# Improving an Antibody Fv Against a Nematode C-type Lectin Domain

The target is a C-type lectin domain-containing protein from Panagrolaimus: MFIQLFVLFYSALFVLSSNTCPSESFSWQNYCLFFNSTALDFSSAQFSCREIQGNLVSIHDAFYNAILTENALKQFQQINNNSTDFWIGAKTVGWDDVWIWVDGTNLNYSDWRNGEPNTGMEKGAALSWIDGYWSAHNIYDSKPFVCELSKQLFAAAAITTSIKEPEEI

The starting antibody Fv, heavy chain then light chain: VH: QVQLVQSGAELKKPGASVKLSCKASGYTSTRYSVSWVKQATGQGLEWIGEIYANTGRTYYNEKFKGRATLTADKSTSTAYMELRSLRSEDSAVYFCARVSIDTGEEIWGTGTTVTVSS VL: DIQMTQSPSSLSASVGDRVTITCKASDHIYNSLAWYQQKPGQAPRLLISGASTLQTGVPSRFSGSGTGKDYTLTISSLQPEDFATYYCQQSSGVSRTFGGGTKVEIK

Predicted complex (target, then binder):
Amino acid sequence: MFIQLFVLFYSALFVLSSNTCPSESFSWQNYCLFFNSTALDFSSAQFSCREIQGNLVSIHDAFYNAILTENALKQFQQINNNSTDFWIGAKTVGWDDVWIWVDGTNLNYSDWRNGEPNTGMEKGAALSWIDGYWSAHNIYDSKPFVCELSKQLFAAAAITTSIKEPEEI
Amino acid sequence: QVQLVQSGAELKKPGASVKLSCKASGYTSTRYSVSWVKQATGQGLEWIGEIYANTGRTYYNEKFKGRATLTADKSTSTAYMELRSLRSEDSAVYFCARVSIDTGEEIWGTGTTVTVSS
Amino acid sequence: DIQMTQSPSSLSASVGDRVTITCKASDHIYNSLAWYQQKPGQAPRLLISGASTLQTGVPSRFSGSGTGKDYTLTISSLQPEDFATYYCQQSSGVSRTFGGGTKVEIK
Repeated sequence: MFIQLFVLFYSALFVLSSNTCPSESFSWQNYCLFFNSTALDFSSAQFSCREIQGNLVSIHDAFYNAILTENALKQFQQINNNSTDFWIGAKTVGWDDVWIWVDGTNLNYSDWRNGEPNTGMEKGAALSWIDGYWSAHNIYDSKPFVCELSKQLFAAAAITTSIKEPEEI
Repeated sequence: QVQLVQSGAELKKPGASVKLSCKASGYTSTRYSVSWVKQATGQGLEWIGEIYANTGRTYYNEKFKGRATLTADKSTSTAYMELRSLRSEDSAVYFCARVSIDTGEEIWGTGTTVTVSS
Repeated sequence: DIQMTQSPSSLSASVGDRVTITCKASDHIYNSLAWYQQKPGQAPRLLISGASTLQTGVPSRFSGSGTGKDYTLTISSLQPEDFATYYCQQSSGVSRTFGGGTKVEIK
């Protein structure tokens, strides 16, 4: 009884005061960034992000692009020695030249390498941790990826999970 | 403790150029951006542009594009802004601000006064 | 370019007052919004980044909120050291734009 109340109280307090991210994620402003070195195709990568209440990252400014580039270099270069880029949340829909963010936000910023994106159906965008430019790739290619989680949505999900857990003090 | 040391005041004639410097003391990381901001006497803040030290990438306010050039020397932790074809409207205090890509920590210089008069 | 409309341009308040300053962007900026404080003769000081992320060393009486185009800085209980000019700045896309500023004066 006492231990259950204590655990529930800590879980609720943690979520209510949440300026923190899950372990093994990078905190940036109102987001948690999870750098996943497992190489997956685009759809599997996005599904992996959805399982933790996130999406493949959407990029809306140059500074965030630099954050992702520099941290991907730190996180991926030693583990993914045959790769130089990772999936971001931009993909083509229907028409070859129509790009969207998978989180539904407007594509108001891009940083395509000169000559990119190349035309073709079933393309996803990858960000190079070598030069910070985007390039288009077949969505069936396997690449490491980065999930973006809202700290607010993560906090809300954690409360729901904590409420359903067995009481323990 | 990182401090940004900006170059000294400048007195220039119209049509001249000025090159301002902004040096970080006690800092060794190259993972940062430097922004430049103009403030004329009694006026608000106006962003000029920014440079990313590792990649050398630059972004400019359209108003200053073609007249302003941003550079950075990673080995000396110094950023530069050159402003060409000076006009009286360029008389202002010019600030630099460094932002850590690792932490988002933002450090401001104390500003450099540029006076353009005939 | 995204324009930032900041209001009010000035306000008078007493110590202990709740102060609210707003910025409206001409397009969605996806919480790429910062709030700065500037005192006469000094450089600007970053208070809040990402619309709501309080910077280290900034008192908890400062808070930021908003989404889309509409953003607010709130000072819950104004202190003597808070009399200053406040600026918002958007950083969405490839450029940055400051609001016109709000001068907070002692009543």

Residues are numbered sequentially along each chain shown. Every structure and every change in binding described here is a model's prediction; none has been measured.

The site joins a helical face of the target (Ala62, Phe63, Ala66, Ile67, Glu70, Asn71, Lys74) to polar loops around Gln29, Asn30, His60 and Asn106 to Asp111. In the starting model, the heavy chain covers the helices: Tyr52, Val99 and Ile101 lie against Phe63, Arg31 pairs with Glu70, and Asp102 pairs with Lys74. Heavy-chain Arg57 reaches Asp111. The light chain covers the loops, with Tyr30 against His60 and Asn106, Thr53 on Gln29 and Asn30, Gly93 at His60 and Ala62, and Val94 on Tyr109.

## 1. Light-chain p.Thr53Ser and p.Gly93Lys

This variant edits CDR-L2 and CDR-L3 of the light chain. The pair is predicted to impair binding severely, so the starting antibody remains the working design. Ser53 loses most of Thr53's contact with target Gln29 and Asn30. Gly93 joins its backbone to the backbones of His60 and Ala62, whereas Lys93 only grazes Asn108. A likely reason is size: a long side chain leaves less room for that close backbone pairing.

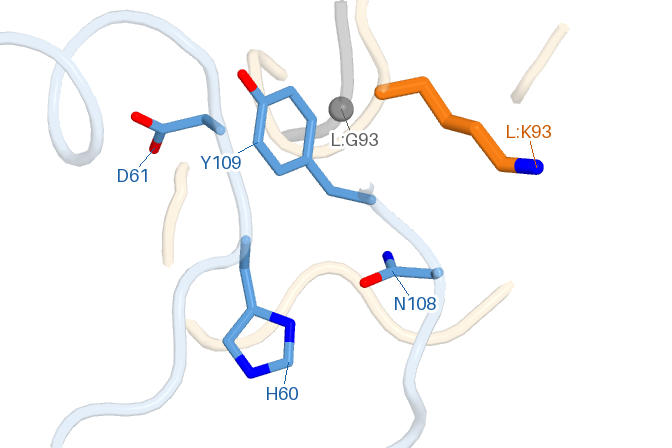
Light-chain p.Gly93Lys, with the old side chain in gray, the new one in orange and target His60, Asp61, Asn108 and Tyr109 in blue. Each close-up shows one of several predicted models, with close polar atoms joined by dashes; the description keeps to bonds found in a majority of the models.

## 2. Light-chain p.Tyr30Asp and p.Ser52Asn

The edits fall in CDR-L1 and CDR-L2. Computed binding goes down sharply, and the working design is unchanged. Tyr30 rests on target His60, Thr105 and Asn106 and hydrogen-bonds to Asn106, while Ser52 hydrogen-bonds to Asn30. With both edits, the model no longer places the antibody reliably, so there are no new contacts to compare. Aspartate has no aromatic ring to cover the loop, which may contribute.

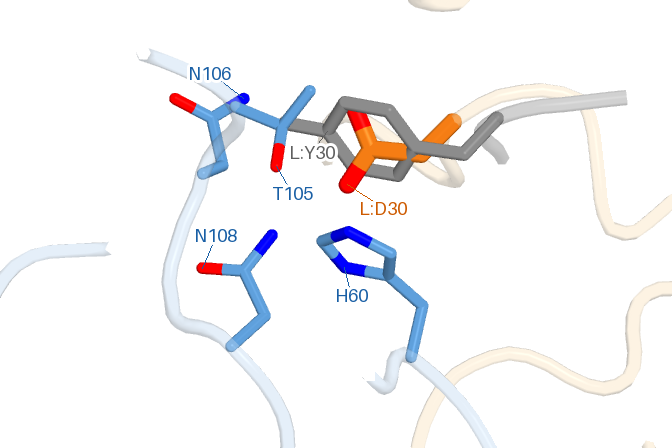
Light-chain p.Tyr30Asp near target His60, Thr105, Asn106 and Asn108.

## 3. Heavy-chain p.Arg31Phe and p.Tyr52Trp

Here CDR-H1 and CDR-H2 change together over the helices. The variant is predicted to impair binding by a wide margin and is set aside. Arg31 pairs with target Glu70, although it also sits near the like-charged Lys74. Tyr52 lies on Phe63 and Ala66 and hydrogen-bonds to the backbone of Phe63. The edited complex has no dependable predicted placement. Phenylalanine cannot replace arginine's charge beside Glu70, a possible cause, but the pair does not separate the two edits.

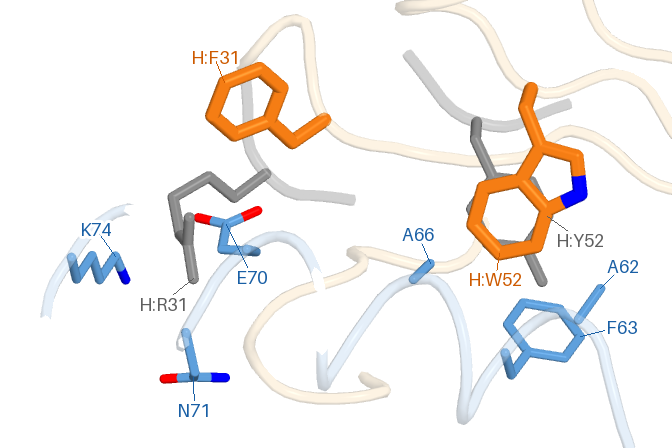
Heavy-chain p.Tyr52Trp and p.Arg31Phe near target Ala62, Phe63, Ala66, Glu70, Asn71 and Lys74.

## 4. Heavy-chain p.Ile101Phe and p.Gly104Asp

Both edits lie in CDR-H3. Computed binding is essentially level, so the working design stays as it is. Phe101 keeps Ile101's contacts with target Phe63, Ile67 and Glu70 but gives up Ala66. Asp104 settles against Trp28, which Gly104 hardly reaches. Meanwhile, light-chain Tyr30 shifts from Thr105 towards Asn108. These gains and losses plausibly offset each other.

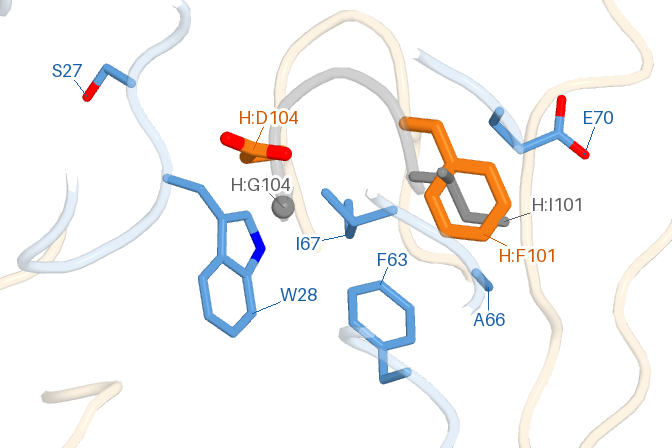
Heavy-chain p.Ile101Phe and p.Gly104Asp near target Ser27, Trp28, Phe63, Ala66, Ile67 and Glu70.

## 5. Heavy-chain p.Ser33Thr and light-chain p.Tyr30Lys

This variant combines a CDR-H1 edit with one in CDR-L1. It is predicted to impair binding, and neither edit is kept. Thr33 gains contact with target Phe63. Lys30 forms salt bridges with Asp103 and Glu148 and hydrogen-bonds to Ser58, but Tyr30's contacts with Asn106 disappear. Heavy-chain Arg31 also loses its hydrogen bond to the backbone of Glu70. New charge pairs evidently need not repay what an aromatic residue provides, though the edits are not tested apart.

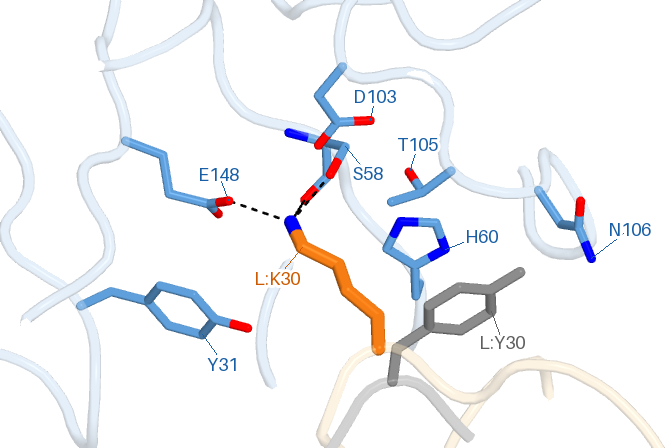
Light-chain p.Tyr30Lys near target Tyr31, Ser58, His60, Asp103, Thr105, Asn106 and Glu148.

## 6. Heavy-chain p.Tyr52Phe and p.Val99Leu

The edits alter CDR-H2 and CDR-H3 where they meet the helices. This pair is predicted to improve binding, and both edits enter the working design. Phe52 loses Tyr52's hydrogen bond to the backbone of target Phe63 but still covers Phe63 and Ala66. Leu99, like Val99, lies on Phe63. Arg31 gains a hydrogen bond to Asn71. An apolar surface probably suits apolar side chains at both positions, but the credit is shared.

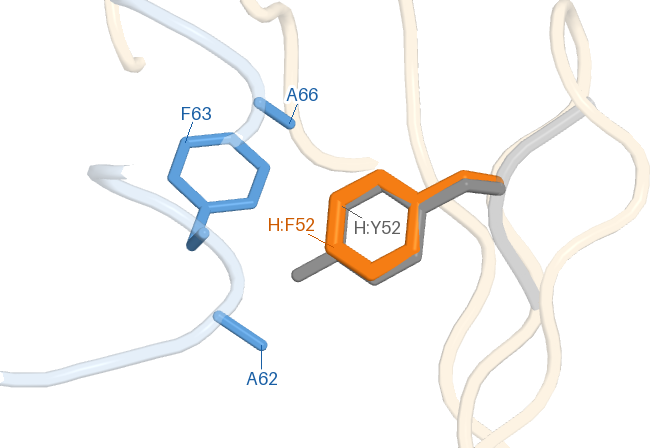
Heavy-chain p.Tyr52Phe near target Ala62, Phe63 and Ala66.

## 7. Heavy-chain p.Ile101Phe and light-chain p.Gly93Thr

One CDR-H3 edit returns, now alongside a CDR-L3 edit. Computed binding drops steeply, and the working design does not change. Ile101 touches target Phe63, Ile67 and Glu70, and Gly93 holds its backbone pairing with His60 and Ala62. The model finds no trustworthy placement for the edited pair. Since Phe101 is predicted to be neutral in variant 4, the added bulk at position 93 is the likelier problem, though this is not proven.

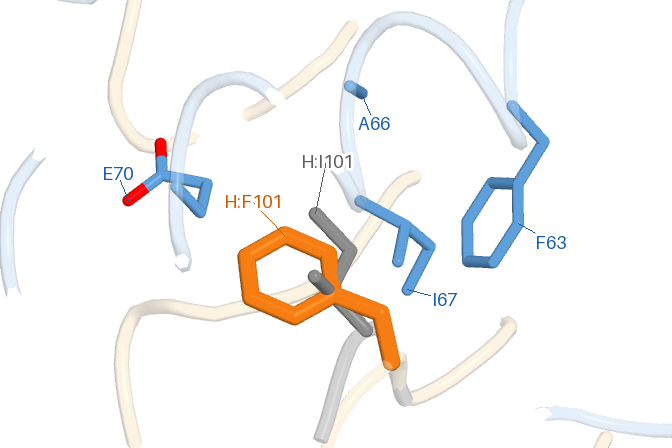
Heavy-chain p.Ile101Phe near target Phe63, Ala66, Ile67 and Glu70.

## 8. Light-chain p.Ser49Leu and p.Thr53Val

These edits sit in and beside CDR-L2, with position 49 in the framework. The variant is predicted to improve binding, so both are carried forward. Leu49 now rests on target Gln29. Val53 exchanges Thr53's hydrogen bond to Asn30 for direct packing against the same residue. Heavy-chain Trp47, Glu50 and Tyr59 gain contact with Phe63, while Arg31 loses its salt bridge with Glu70. The contacts do not show which change matters most.

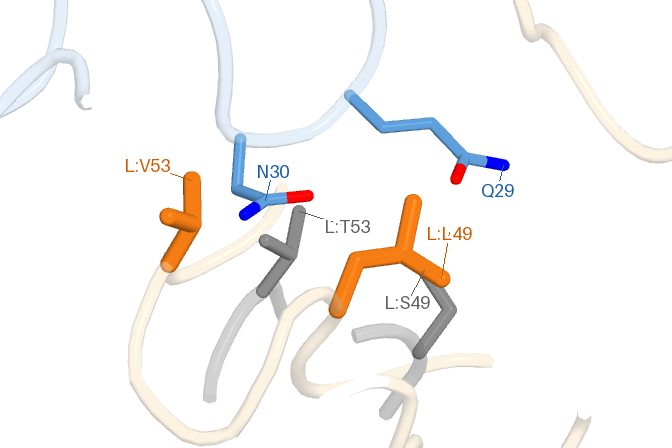
Light-chain p.Thr53Val and p.Ser49Leu near target Gln29 and Asn30.

## 9. Heavy-chain p.Glu50Tyr and light-chain p.Gly93Arg

The edits touch CDR-H2 and CDR-L3. The pair is predicted to impair binding severely and goes no further. In the working design, Glu50 lies against target Phe63 and Gly93 pairs with the backbones of His60 and Ala62. With both replaced, the predicted placement becomes unreliable. Arginine's size at position 93 may be a factor, but Tyr50 cannot be cleared.

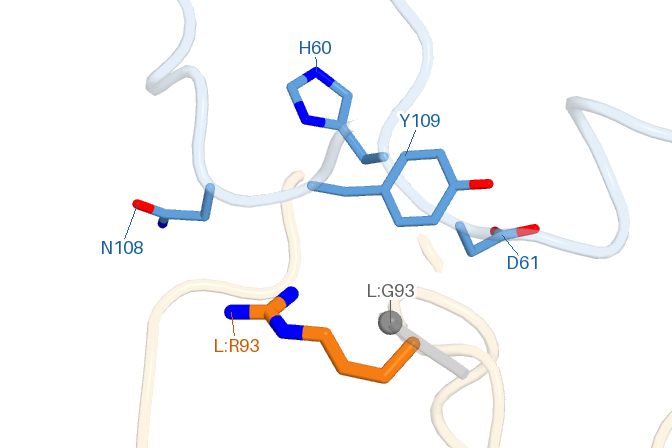
Light-chain p.Gly93Arg near target His60, Asp61, Asn108 and Tyr109.

## 10. Light-chain p.Leu49Ser and p.Val94Glu

The first edit restores the starting residue at position 49; the second changes CDR-L3. Computed binding goes up, and the working design now carries Ser49 and Glu94 along with Val53. Ser49 still touches target Gln29, and Glu94 still lies on Tyr109, as Val94 does. With the listed contacts unchanged, they offer no explanation for the gain.

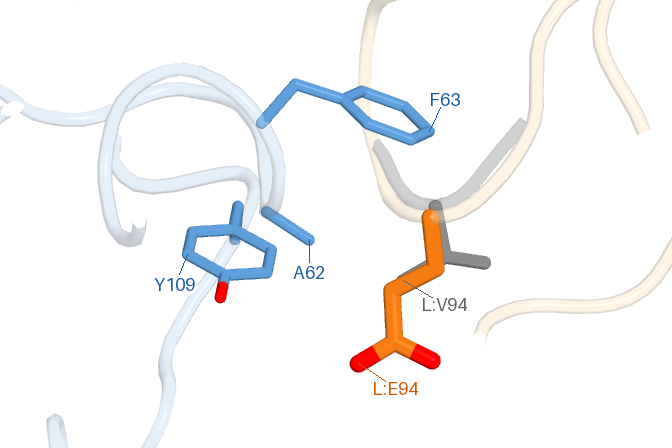
Light-chain p.Val94Glu near target Ala62, Phe63 and Tyr109.

## 11. Heavy-chain p.Glu50Leu and light-chain p.Ser95Ile

This variant changes CDR-H2 and CDR-L3 around one target residue, Phe63. It is predicted to impair binding greatly, leaving the working design in place. Neither Leu50 nor Ile95 holds a lasting contact with the target. Trp47 and Tyr59 lose Phe63, while Ser33, Leu99 and Ile101 gain it, and Arg31 loses its hydrogen bond to Asn71. Isoleucine's extra bulk may disturb this crowded spot, but the edits are not separated.

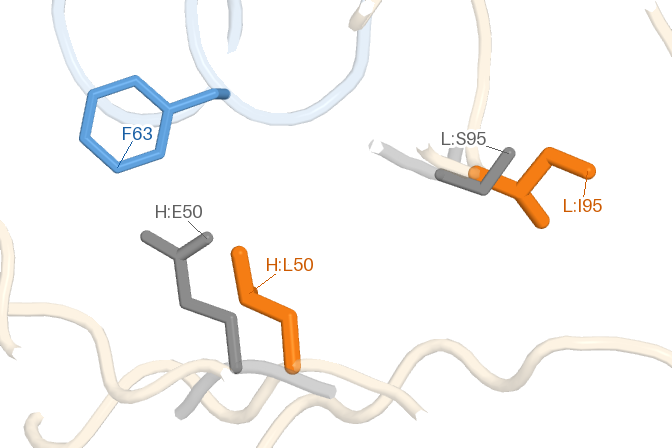
Heavy-chain p.Glu50Leu and light-chain p.Ser95Ile near target Phe63.

## 12. Heavy-chain p.Asn54Glu and light-chain p.Val53Lys

The two edits bring charge into CDR-H2 and CDR-L2. Computed binding goes down, and neither is retained. Asn54 hydrogen-bonds to target Glu70, a contact Glu54 almost entirely loses. Lys53 keeps Gln29 but loses Asn30 and comes near Lys151. Like charges probably work against both edits: glutamate facing glutamate, and lysine facing lysine.

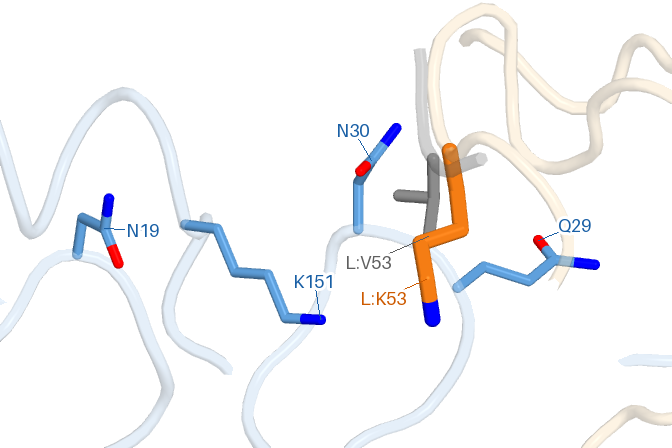
Light-chain p.Val53Lys near target Asn19, Gln29, Asn30 and Lys151.

## 13. Heavy-chain p.Phe52Trp and light-chain p.Ser49Thr

A larger aromatic residue in CDR-H2 accompanies a small framework edit. Predicted binding barely moves, so the working design stands. Trp52 keeps target Phe63 and Ala66 and adds Ile67, while Thr49 remains on Gln29. Light-chain Ser92 loses its hydrogen bond to the backbone of His60, which may cancel the added contact.

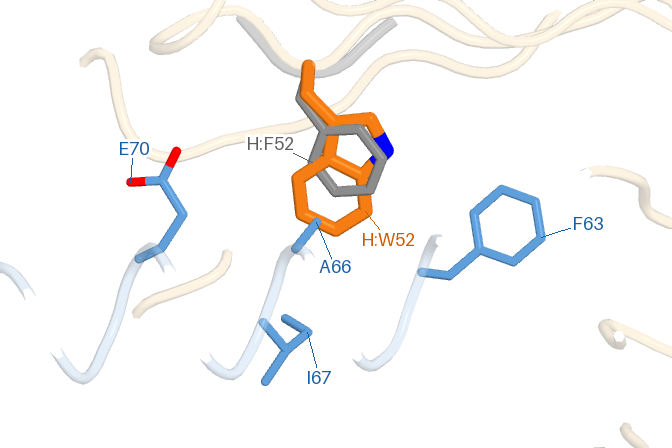
Heavy-chain p.Phe52Trp near target Phe63, Ala66, Ile67 and Glu70.

## 14. Light-chain p.Tyr30Asp and p.Ser49Leu

Both edits have appeared before, each with a different partner. Together they are predicted to impair binding severely, and the working design is kept. Leu49 still touches target Gln29, but Asp30 has only slight contact with His60, Asn106 and Asn108. The hydrogen bonds from Ser32 to Asp61 and from Ser92 to the backbone of His60 also vanish. Losing the aromatic ring is the likelier cause, since Leu49 belongs to a predicted improvement in variant 8.

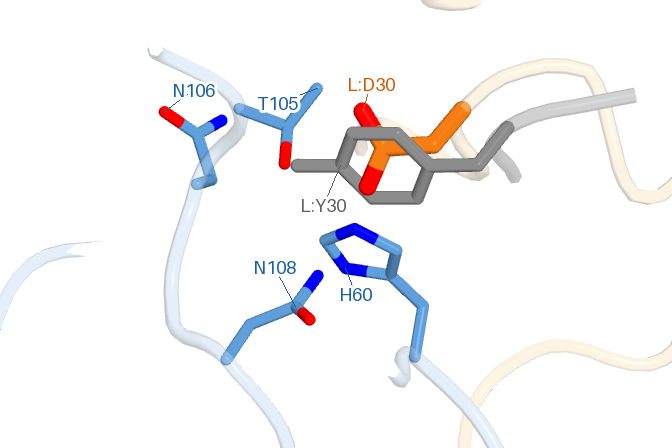
Light-chain p.Tyr30Asp near target His60, Thr105, Asn106 and Asn108.

## The final design

The best design is the one reached at variant 10. It carries heavy-chain p.Tyr52Phe and p.Val99Leu with light-chain p.Thr53Val and p.Val94Glu, and is predicted to bind far better than the start: VH: QVQLVQSGAELKKPGASVKLSCKASGYTSTRYSVSWVKQATGQGLEWIGEIFANTGRTYYNEKFKGRATLTADKSTSTAYMELRSLRSEDSAVYFCARLSIDTGEEIWGTGTTVTVSS VL: DIQMTQSPSSLSASVGDRVTITCKASDHIYNSLAWYQQKPGQAPRLLISGASVLQTGVPSRFSGSGTGKDYTLTISSLQPEDFATYYCQQSSGESRTFGGGTKVEIK

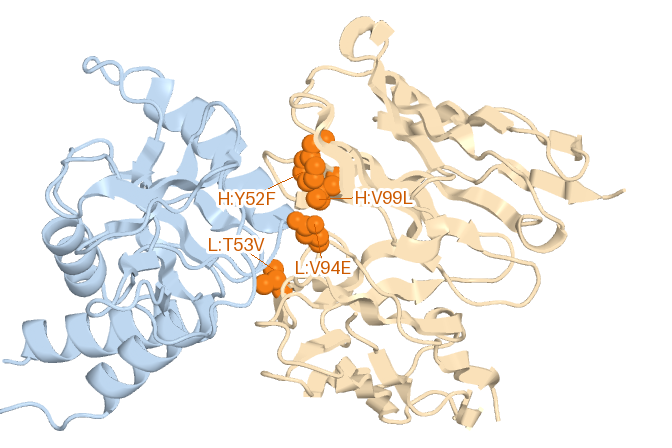
The whole final complex, with the target in pale blue, the antibody in pale orange and the side chains that differ from the start as orange spheres.

## What this target wants from a binder

Over the helices, the predictions favor apolar side chains. Heavy-chain position 52 suits an aromatic residue: phenylalanine is part of a predicted gain, and tryptophan is neutral in its later test. Leucine at 99 shares that gain. Isoleucine at 101 serves well, while phenylalanine there is neutral in one pair and part of a severe predicted loss in another.

Around this apolar patch, polar and charged partners matter. The final model keeps Arg31 bonded to Glu70 and Asn71, Asn54 to Glu70, Asp102 to Lys74, and Arg57 to Asp111. Glutamate at 54 is best avoided beside Glu70, and replacing Glu50 looks risky, although each of these edits was tested only in a pair.

On the light chain, the predictions favor tyrosine at 30, since aspartate and lysine both accompany losses. They also favor glycine at 93, where lysine, threonine and arginine each belong to a severely impaired pair. Valine suits position 53 better than lysine appears to, and serine suffices at 49. Glutamate at 94 is promising, but its credit is shared with the return to Ser49.